Client: How does a nanobody hold a surface where acidic and basic side chains sit among nonpolar ones, all within reach of water? The site is on methionine--tRNA ligase.

Target: MENNSAAAPSTTTEPTEVSAASSPVEEKTTITFDDFVKVELVVGQILEAEAVAGSEKLLKLRVDLGAERGERQILAGIAKHYPADEVIGRKIVVVANLKPRKMMGMLSEGMLLAASNSAGGLELINPGTTPAPGTRVS

Starting nanobody: EVQLVESGGGLVQPGGSLTLSCAASGFTSSIEFMAWYRQAPGKKRELVAVIDDDGGTDYMDSVKGRFTISRDNAKNSVYLQMNSLRAEDTAVYYCAAADEDTVEFSWGQGTLVTVSS

Folding the sequences together gives this model.
Amino acid sequence: MENNSAAAPSTTTEPTEVSAASSPVEEKTTITFDDFVKVELVVGQILEAEAVAGSEKLLKLRVDLGAERGERQILAGIAKHYPADEVIGRKIVVVANLKPRKMMGMLSEGMLLAASNSAGGLELINPGTTPAPGTRVS
Amino acid sequence: EVQLVESGGGLVQPGGSLTLSCAASGFTSSIEFMAWYRQAPGKKRELVAVIDDDGGTDYMDSVKGRFTISRDNAKNSVYLQMNSLRAEDTAVYYCAAADEDTVEFSWGQGTLVTVSS
Repeated sequence: MENNSAAAPSTTTEPTEVSAASSPVEEKTTITFDDFVKVELVVGQILEAEAVAGSEKLLKLRVDLGAERGERQILAGIAKHYPADEVIGRKIVVVANLKPRKMMGMLSEGMLLAASNSAGGLELINPGTTPAPGTRVS
Repeated sequence: EVQLVESGGGLVQPGGSLTLSCAASGFTSSIEFMAWYRQAPGKKRELVAVIDDDGGTDYMDSVKGRFTISRDNAKNSVYLQMNSLRAEDTAVYYCAAADEDTVEFSWGQGTLVTVSS
């Protein structure tokens, strides 16, 4: 039996729509290594980006996730911190095994990672310049 | 066992039309998304069109107005009507589907569309 010392999984804030404001503070239980390995983190490279009509927060991204995963559409709540033209070409870290979801009527296949701070700042997680799109992050 | 079977690919002249079909079976819950992707020679696979279980649709920009995705929930089937085809639409087209519980899309084996004079 895995020993996650708190049985309640429930107050986790997930960054499927990245916002400039921090998420509410919550307590999280300890997870095991087996829990962590369920998450597939990979290097992506942004090929295209555009603003989403009707949203001041979302960019619609076309992201290269390597030869095996191909290119994916990902919606990201980063528009207030990053103009679309500034993100093209950037390498990012993507959660590649999230359930596909509908955001503003569009398919999103994954979630990029960003660090936010209490002052409302937000910064994309940068895997460096050397790793190719599709490289596993651990 | 989940299976997705595409059909309807073939050779067509520029400006022509094709209808792609895909039948899904083996899903244990209702299918939330059905989609068409394509992979042109030397390129990575890319999303072409998607339809959700409420009939909402989205398309890549280069096919808007030319392609129409539709689904038949009774048959668990998705269709792609392709009109005004261009040489750049030449690719293997893949059907993909995800039910409410699926982490990733399930994929068909693909059907080749060739647009050539």

Consultant: It has to repay the cost of displacing that water. Every structure and outcome here comes from prediction, with no affinity measured. Numbering is sequential along each chain.

Client: The first candidate changes F to E at position 33, in the binder's CDR1.

Consultant: That is a large predicted loss. F33 lies against target P100, R101, K102 and L107, while the variant has no reliable pose. A carboxylate is probably a poor substitute for a ring covering proline and leucine.

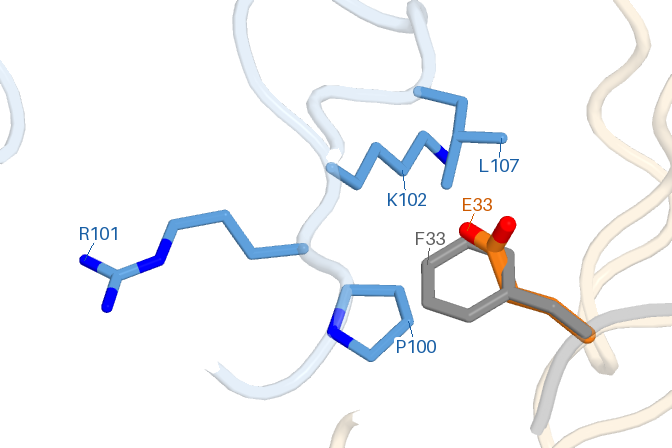
F to E at position 33, laid onto the earlier pose near target P100, R101, K102 and L107, with the old side chain gray, the new orange and target residues blue. Each close-up shows one of several predicted models, with close polar atoms joined by dashes; the text follows the consensus of the predictions, so the two can differ.

Client: And E to K at position 32, next door?

Consultant: Predicted affinity is about unchanged, so E32 stays. Its salt bridge to target K99 disappears with lysine, suggesting that the pair contributes little.

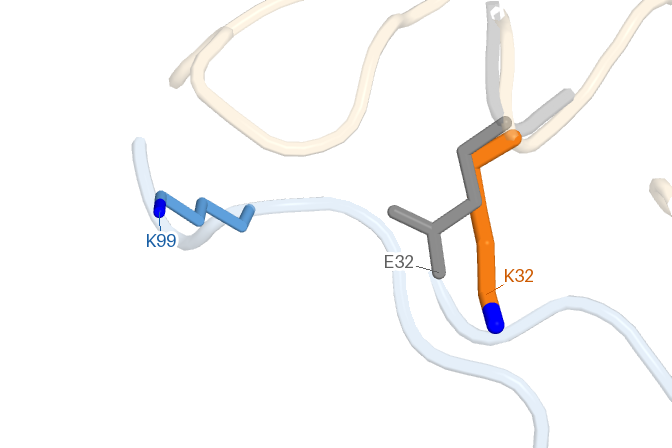
E to K at position 32, with target K99.

Client: What about F to Y at position 105, in CDR3?

Consultant: It is predicted to bind far worse. Binder F105 rests on target P100, L107 and E109, and with tyrosine the placement becomes uncertain. The added hydroxyl may lack room or a partner.

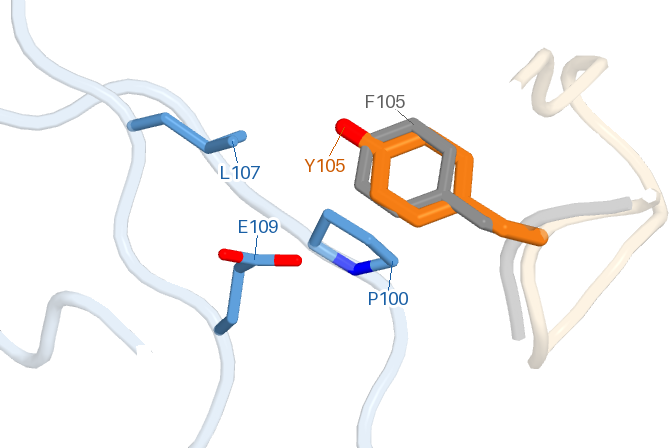
F to Y at position 105, with target P100, L107 and E109.

Client: Next is D to N at position 52, in CDR2.

Consultant: A predicted gain, and it carries forward. N52 still touches target K102 but trades the salt bridge for a hydrogen bond to the target's G105 backbone, while binder D53 now pairs with K102. The amide can donate a hydrogen bond, which probably explains its advantage.

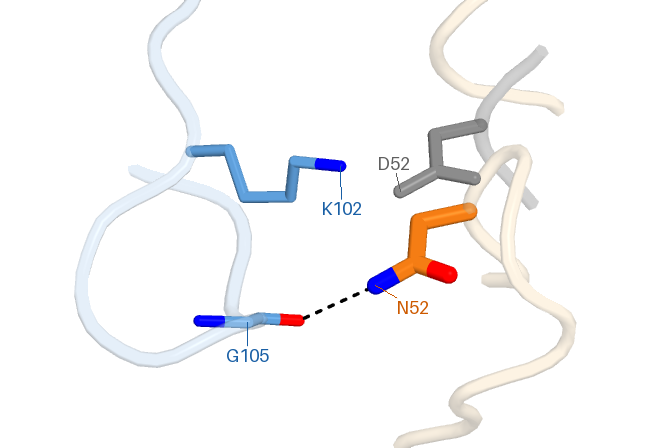
D to N at position 52, with target K102 and G105.

Client: With N52 present, how does F to E at position 33 fare?

Consultant: It again falls far behind in the prediction. No dependable pose emerges, so the new hydrogen bond apparently cannot replace the ring's packing.

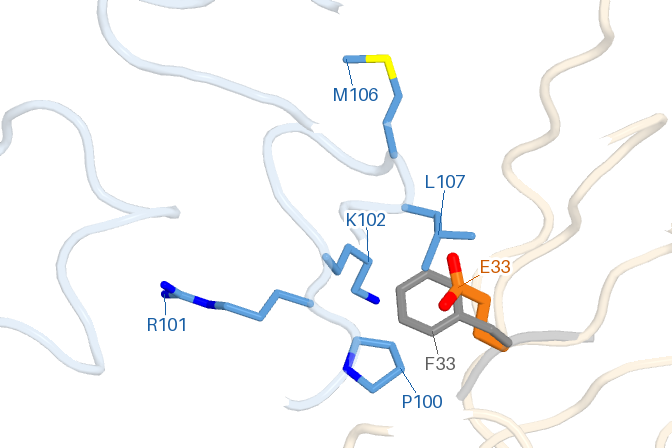
F to E at position 33, laid onto the earlier pose near target P100, R101, K102, M106 and L107.

Client: What of V to Y at position 103, in CDR3?

Consultant: Predicted affinity decreases sharply. Valine only grazes target N97 through P100, and the variant cannot be placed with confidence. A bulky ring may crowd that stretch.

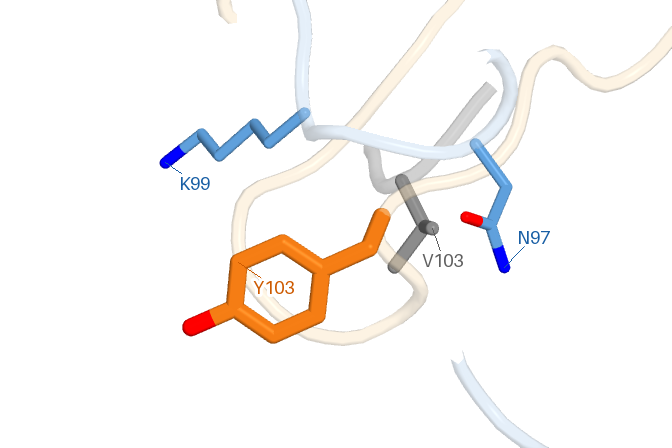
V to Y at position 103, with target N97 and K99.

Client: And A to N at position 98, also in CDR3?

Consultant: It comes out ahead in the prediction and joins N52 in the best design so far. Alanine scarcely reaches target P100, whereas asparagine settles against it, plausibly filling a small gap.

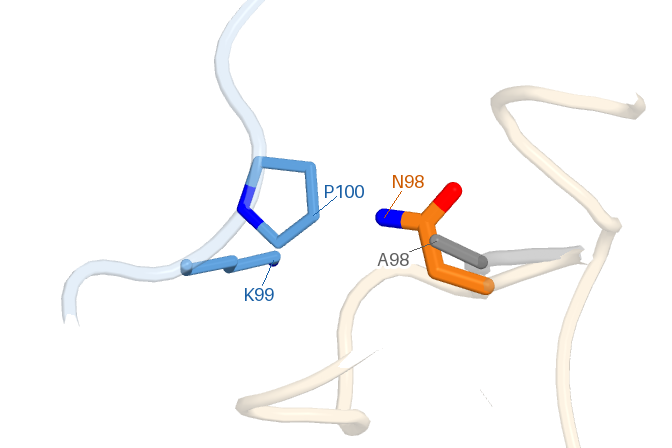
A to N at position 98, with target K99 and P100.

Client: Suppose we go back, N to D at position 52?

Consultant: That underperforms in silico, so N52 stays. Aspartate regains the salt bridge to target K102, but binder D53 loses its own, and the bond to target G105 goes. Sharing the work between amide and acid seems preferable.

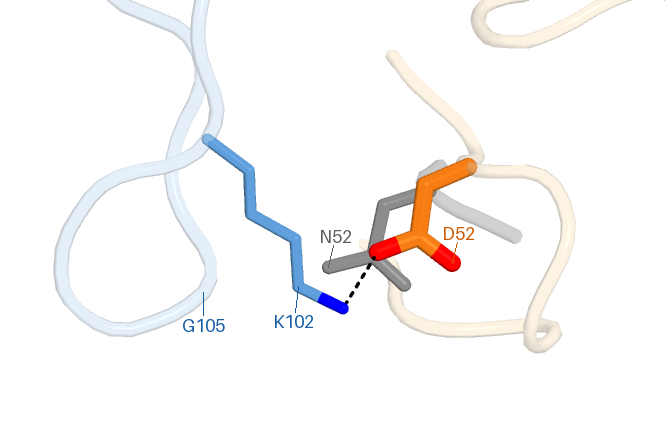
N to D at position 52, with target K102 and G105.

Client: Then D to Y at position 53, in CDR2?

Consultant: It is predicted to bind worse. The salt bridge to target K102 goes, and tyrosine finds no lasting contact. A new backbone hydrogen bond between binder V103 and target K99 apparently does not compensate.

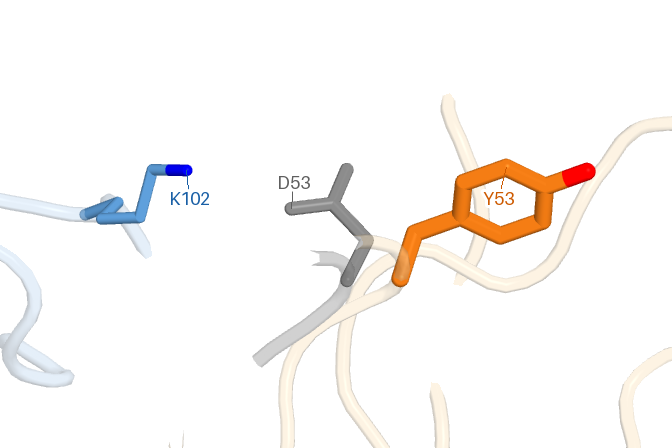
D to Y at position 53, with target K102.

Client: Further along CDR2, what about D to I at position 58?

Consultant: The predicted loss is large. Isoleucine meets target M106 but gives up the salt bridge to target K60, probably the main cost. Binder F33 also loses contact with target P100, and binder L47 with target Q73.

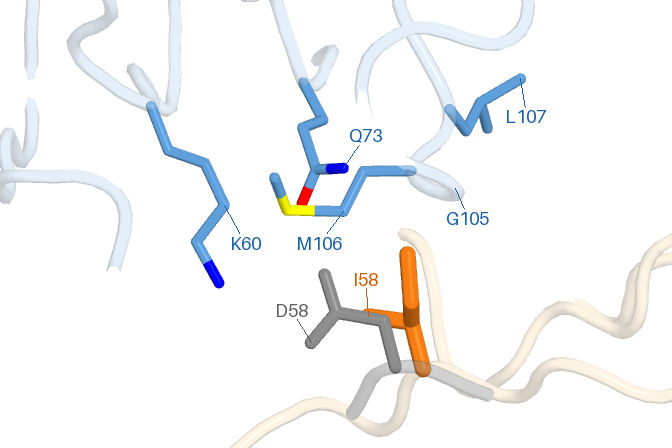
D to I at position 58, with target K60, Q73, G105, M106 and L107.

Client: And G to I at position 56, in the same loop?

Consultant: Predicted affinity increases, and I56 is kept alongside N52 and N98. Glycine has no stable contact, while isoleucine leans on target G105, seemingly adding packing without sacrificing a polar partner.

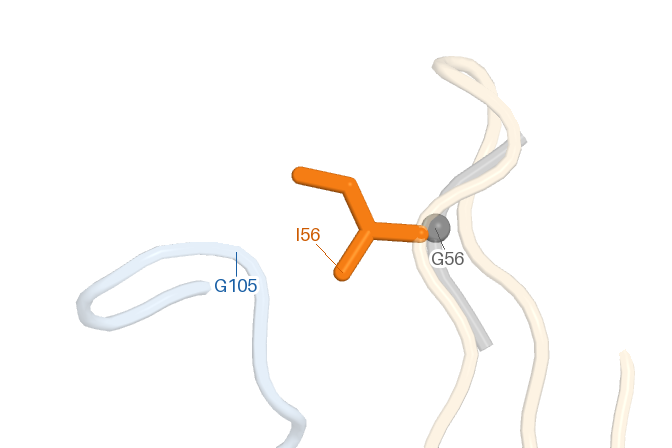
G to I at position 56, with target G105.

Client: How does N to Y at position 52 compare?

Consultant: It comes out far behind in the prediction. Asparagine fits against target K102 and bonds to the G105 backbone, but tyrosine yields no trustworthy pose. The ring is probably too big here.

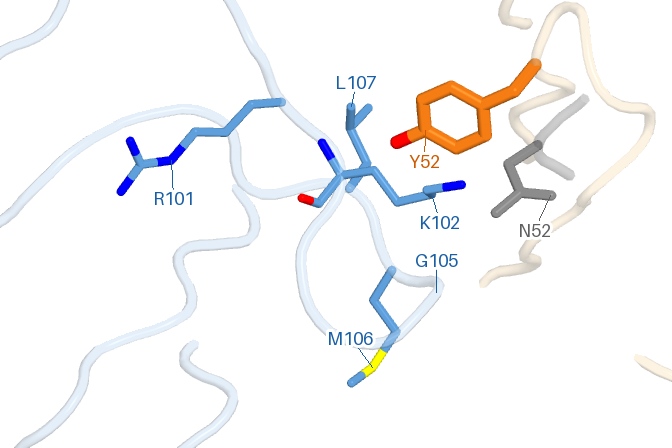
N to Y at position 52, with target R101, K102, G105, M106 and L107.

Client: What about T to Q at position 102, in CDR3?

Consultant: The prediction is roughly level, so threonine remains. Either side chain merely brushes target K99.

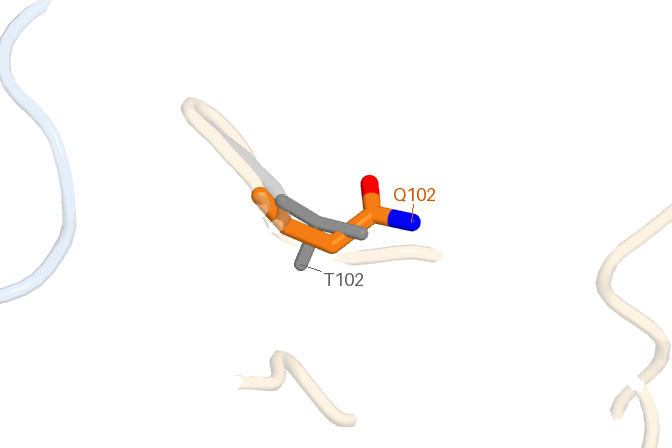
T to Q at position 102, with no target residue near enough to draw.

Client: And N to L at position 52?

Consultant: Predicted affinity decreases steeply. Leucine still touches target K102, but its side chain cannot hydrogen-bond to G105. Binder D53 also loses its salt bridge, and binder F33 its contact with target M106. Similar size appears insufficient without the amide.

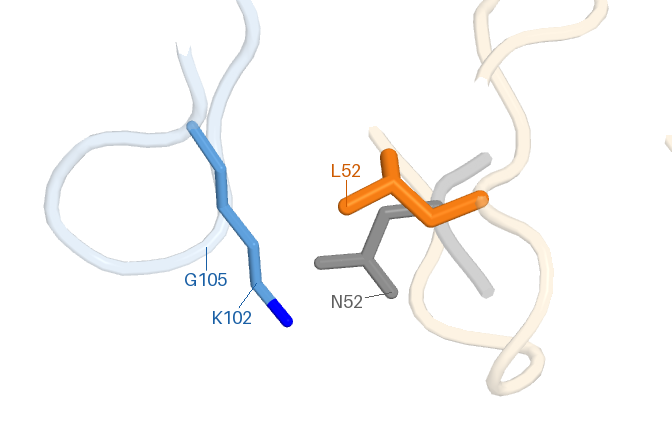
N to L at position 52, with target K102 and G105.

Client: What does F to E at position 33 do in the best design so far?

Consultant: It brings a large predicted loss. The binder adopts a different pose, with E33 against target K102 and M103 and hydrogen-bonded to the backbone of M104 and G105. These bonds seem a poor exchange for the ring's broad packing.

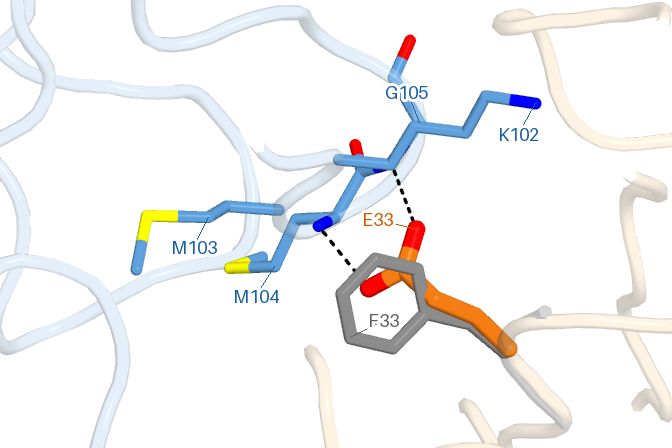
F to E at position 33, with the old binder laid onto the new pose near target K102, M103, M104 and G105.

Client: Next, Y to A at position 59, in CDR2?

Consultant: It is predicted to bind about equally, and Y59 stays. Neither residue holds a steady target contact. Binder D58 loses a hydrogen bond to target Q73, at little apparent cost.

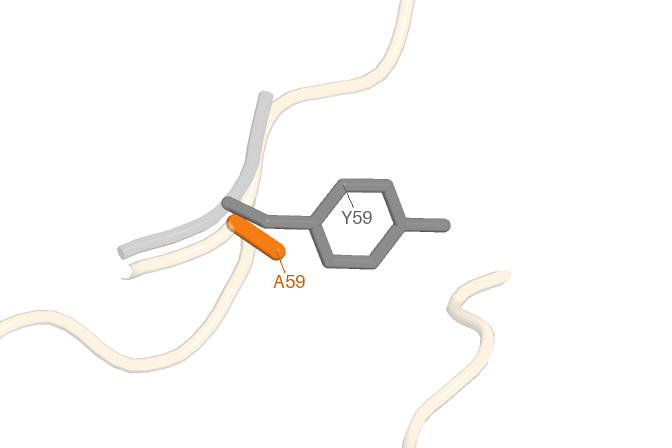
Y to A at position 59, with no target residue near enough to draw.

Client: And N to Q at position 98?

Consultant: That candidate underperforms badly in silico. Glutamine rests on target P100, which asparagine only skims in the best design so far, so the contacts do not explain the loss.

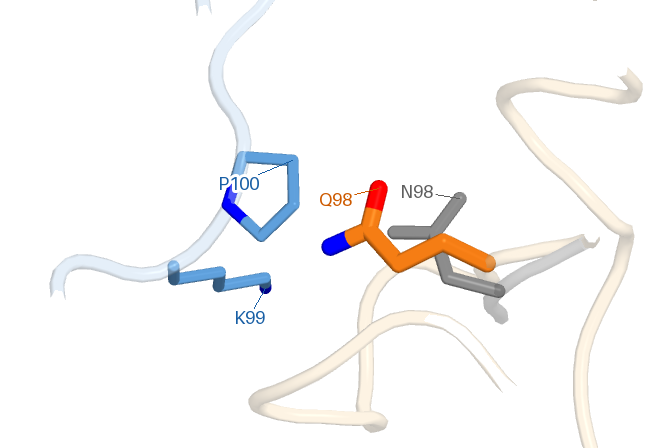
N to Q at position 98, with target K99 and P100.

Client: Which design is best overall?

Consultant: The one combining D to N at position 52, G to I at position 56 and A to N at position 98. It has a confident modelled interface and is predicted to bind far better than the start.

Final nanobody: EVQLVESGGGLVQPGGSLTLSCAASGFTSSIEFMAWYRQAPGKKRELVAVINDDGITDYMDSVKGRFTISRDNAKNSVYLQMNSLRAEDTAVYYCAANDEDTVEFSWGQGTLVTVSS

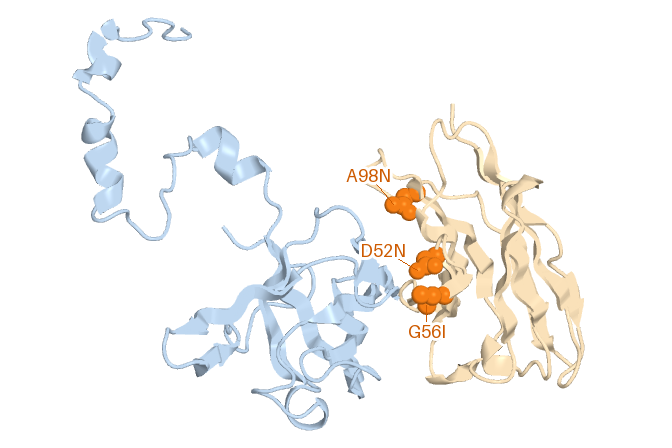
The final complex, with the target pale blue, the binder pale orange and side chains that differ from the start as orange spheres.

Client: So what does this target want from a binder?

Consultant: The predictions favor phenylalanines at binder positions 33 and 105, covering the target around P100, L107 and E109. In CDR2 they favor an amide at 52 for the target's G105 backbone, isoleucine at 56 against that glycine, and acids at 53 and 58 facing target K102 and K60. At 98, asparagine is preferred to alanine or glutamine. Binder framework residues Y37, K44 and R45 also make polar contacts, though no mutation tests them.

The predictions disfavor an acid at 33, aspartate, leucine or tyrosine at 52, tyrosine at 103 or 105, and exchanging the acids at 53 and 58 for bulky uncharged side chains.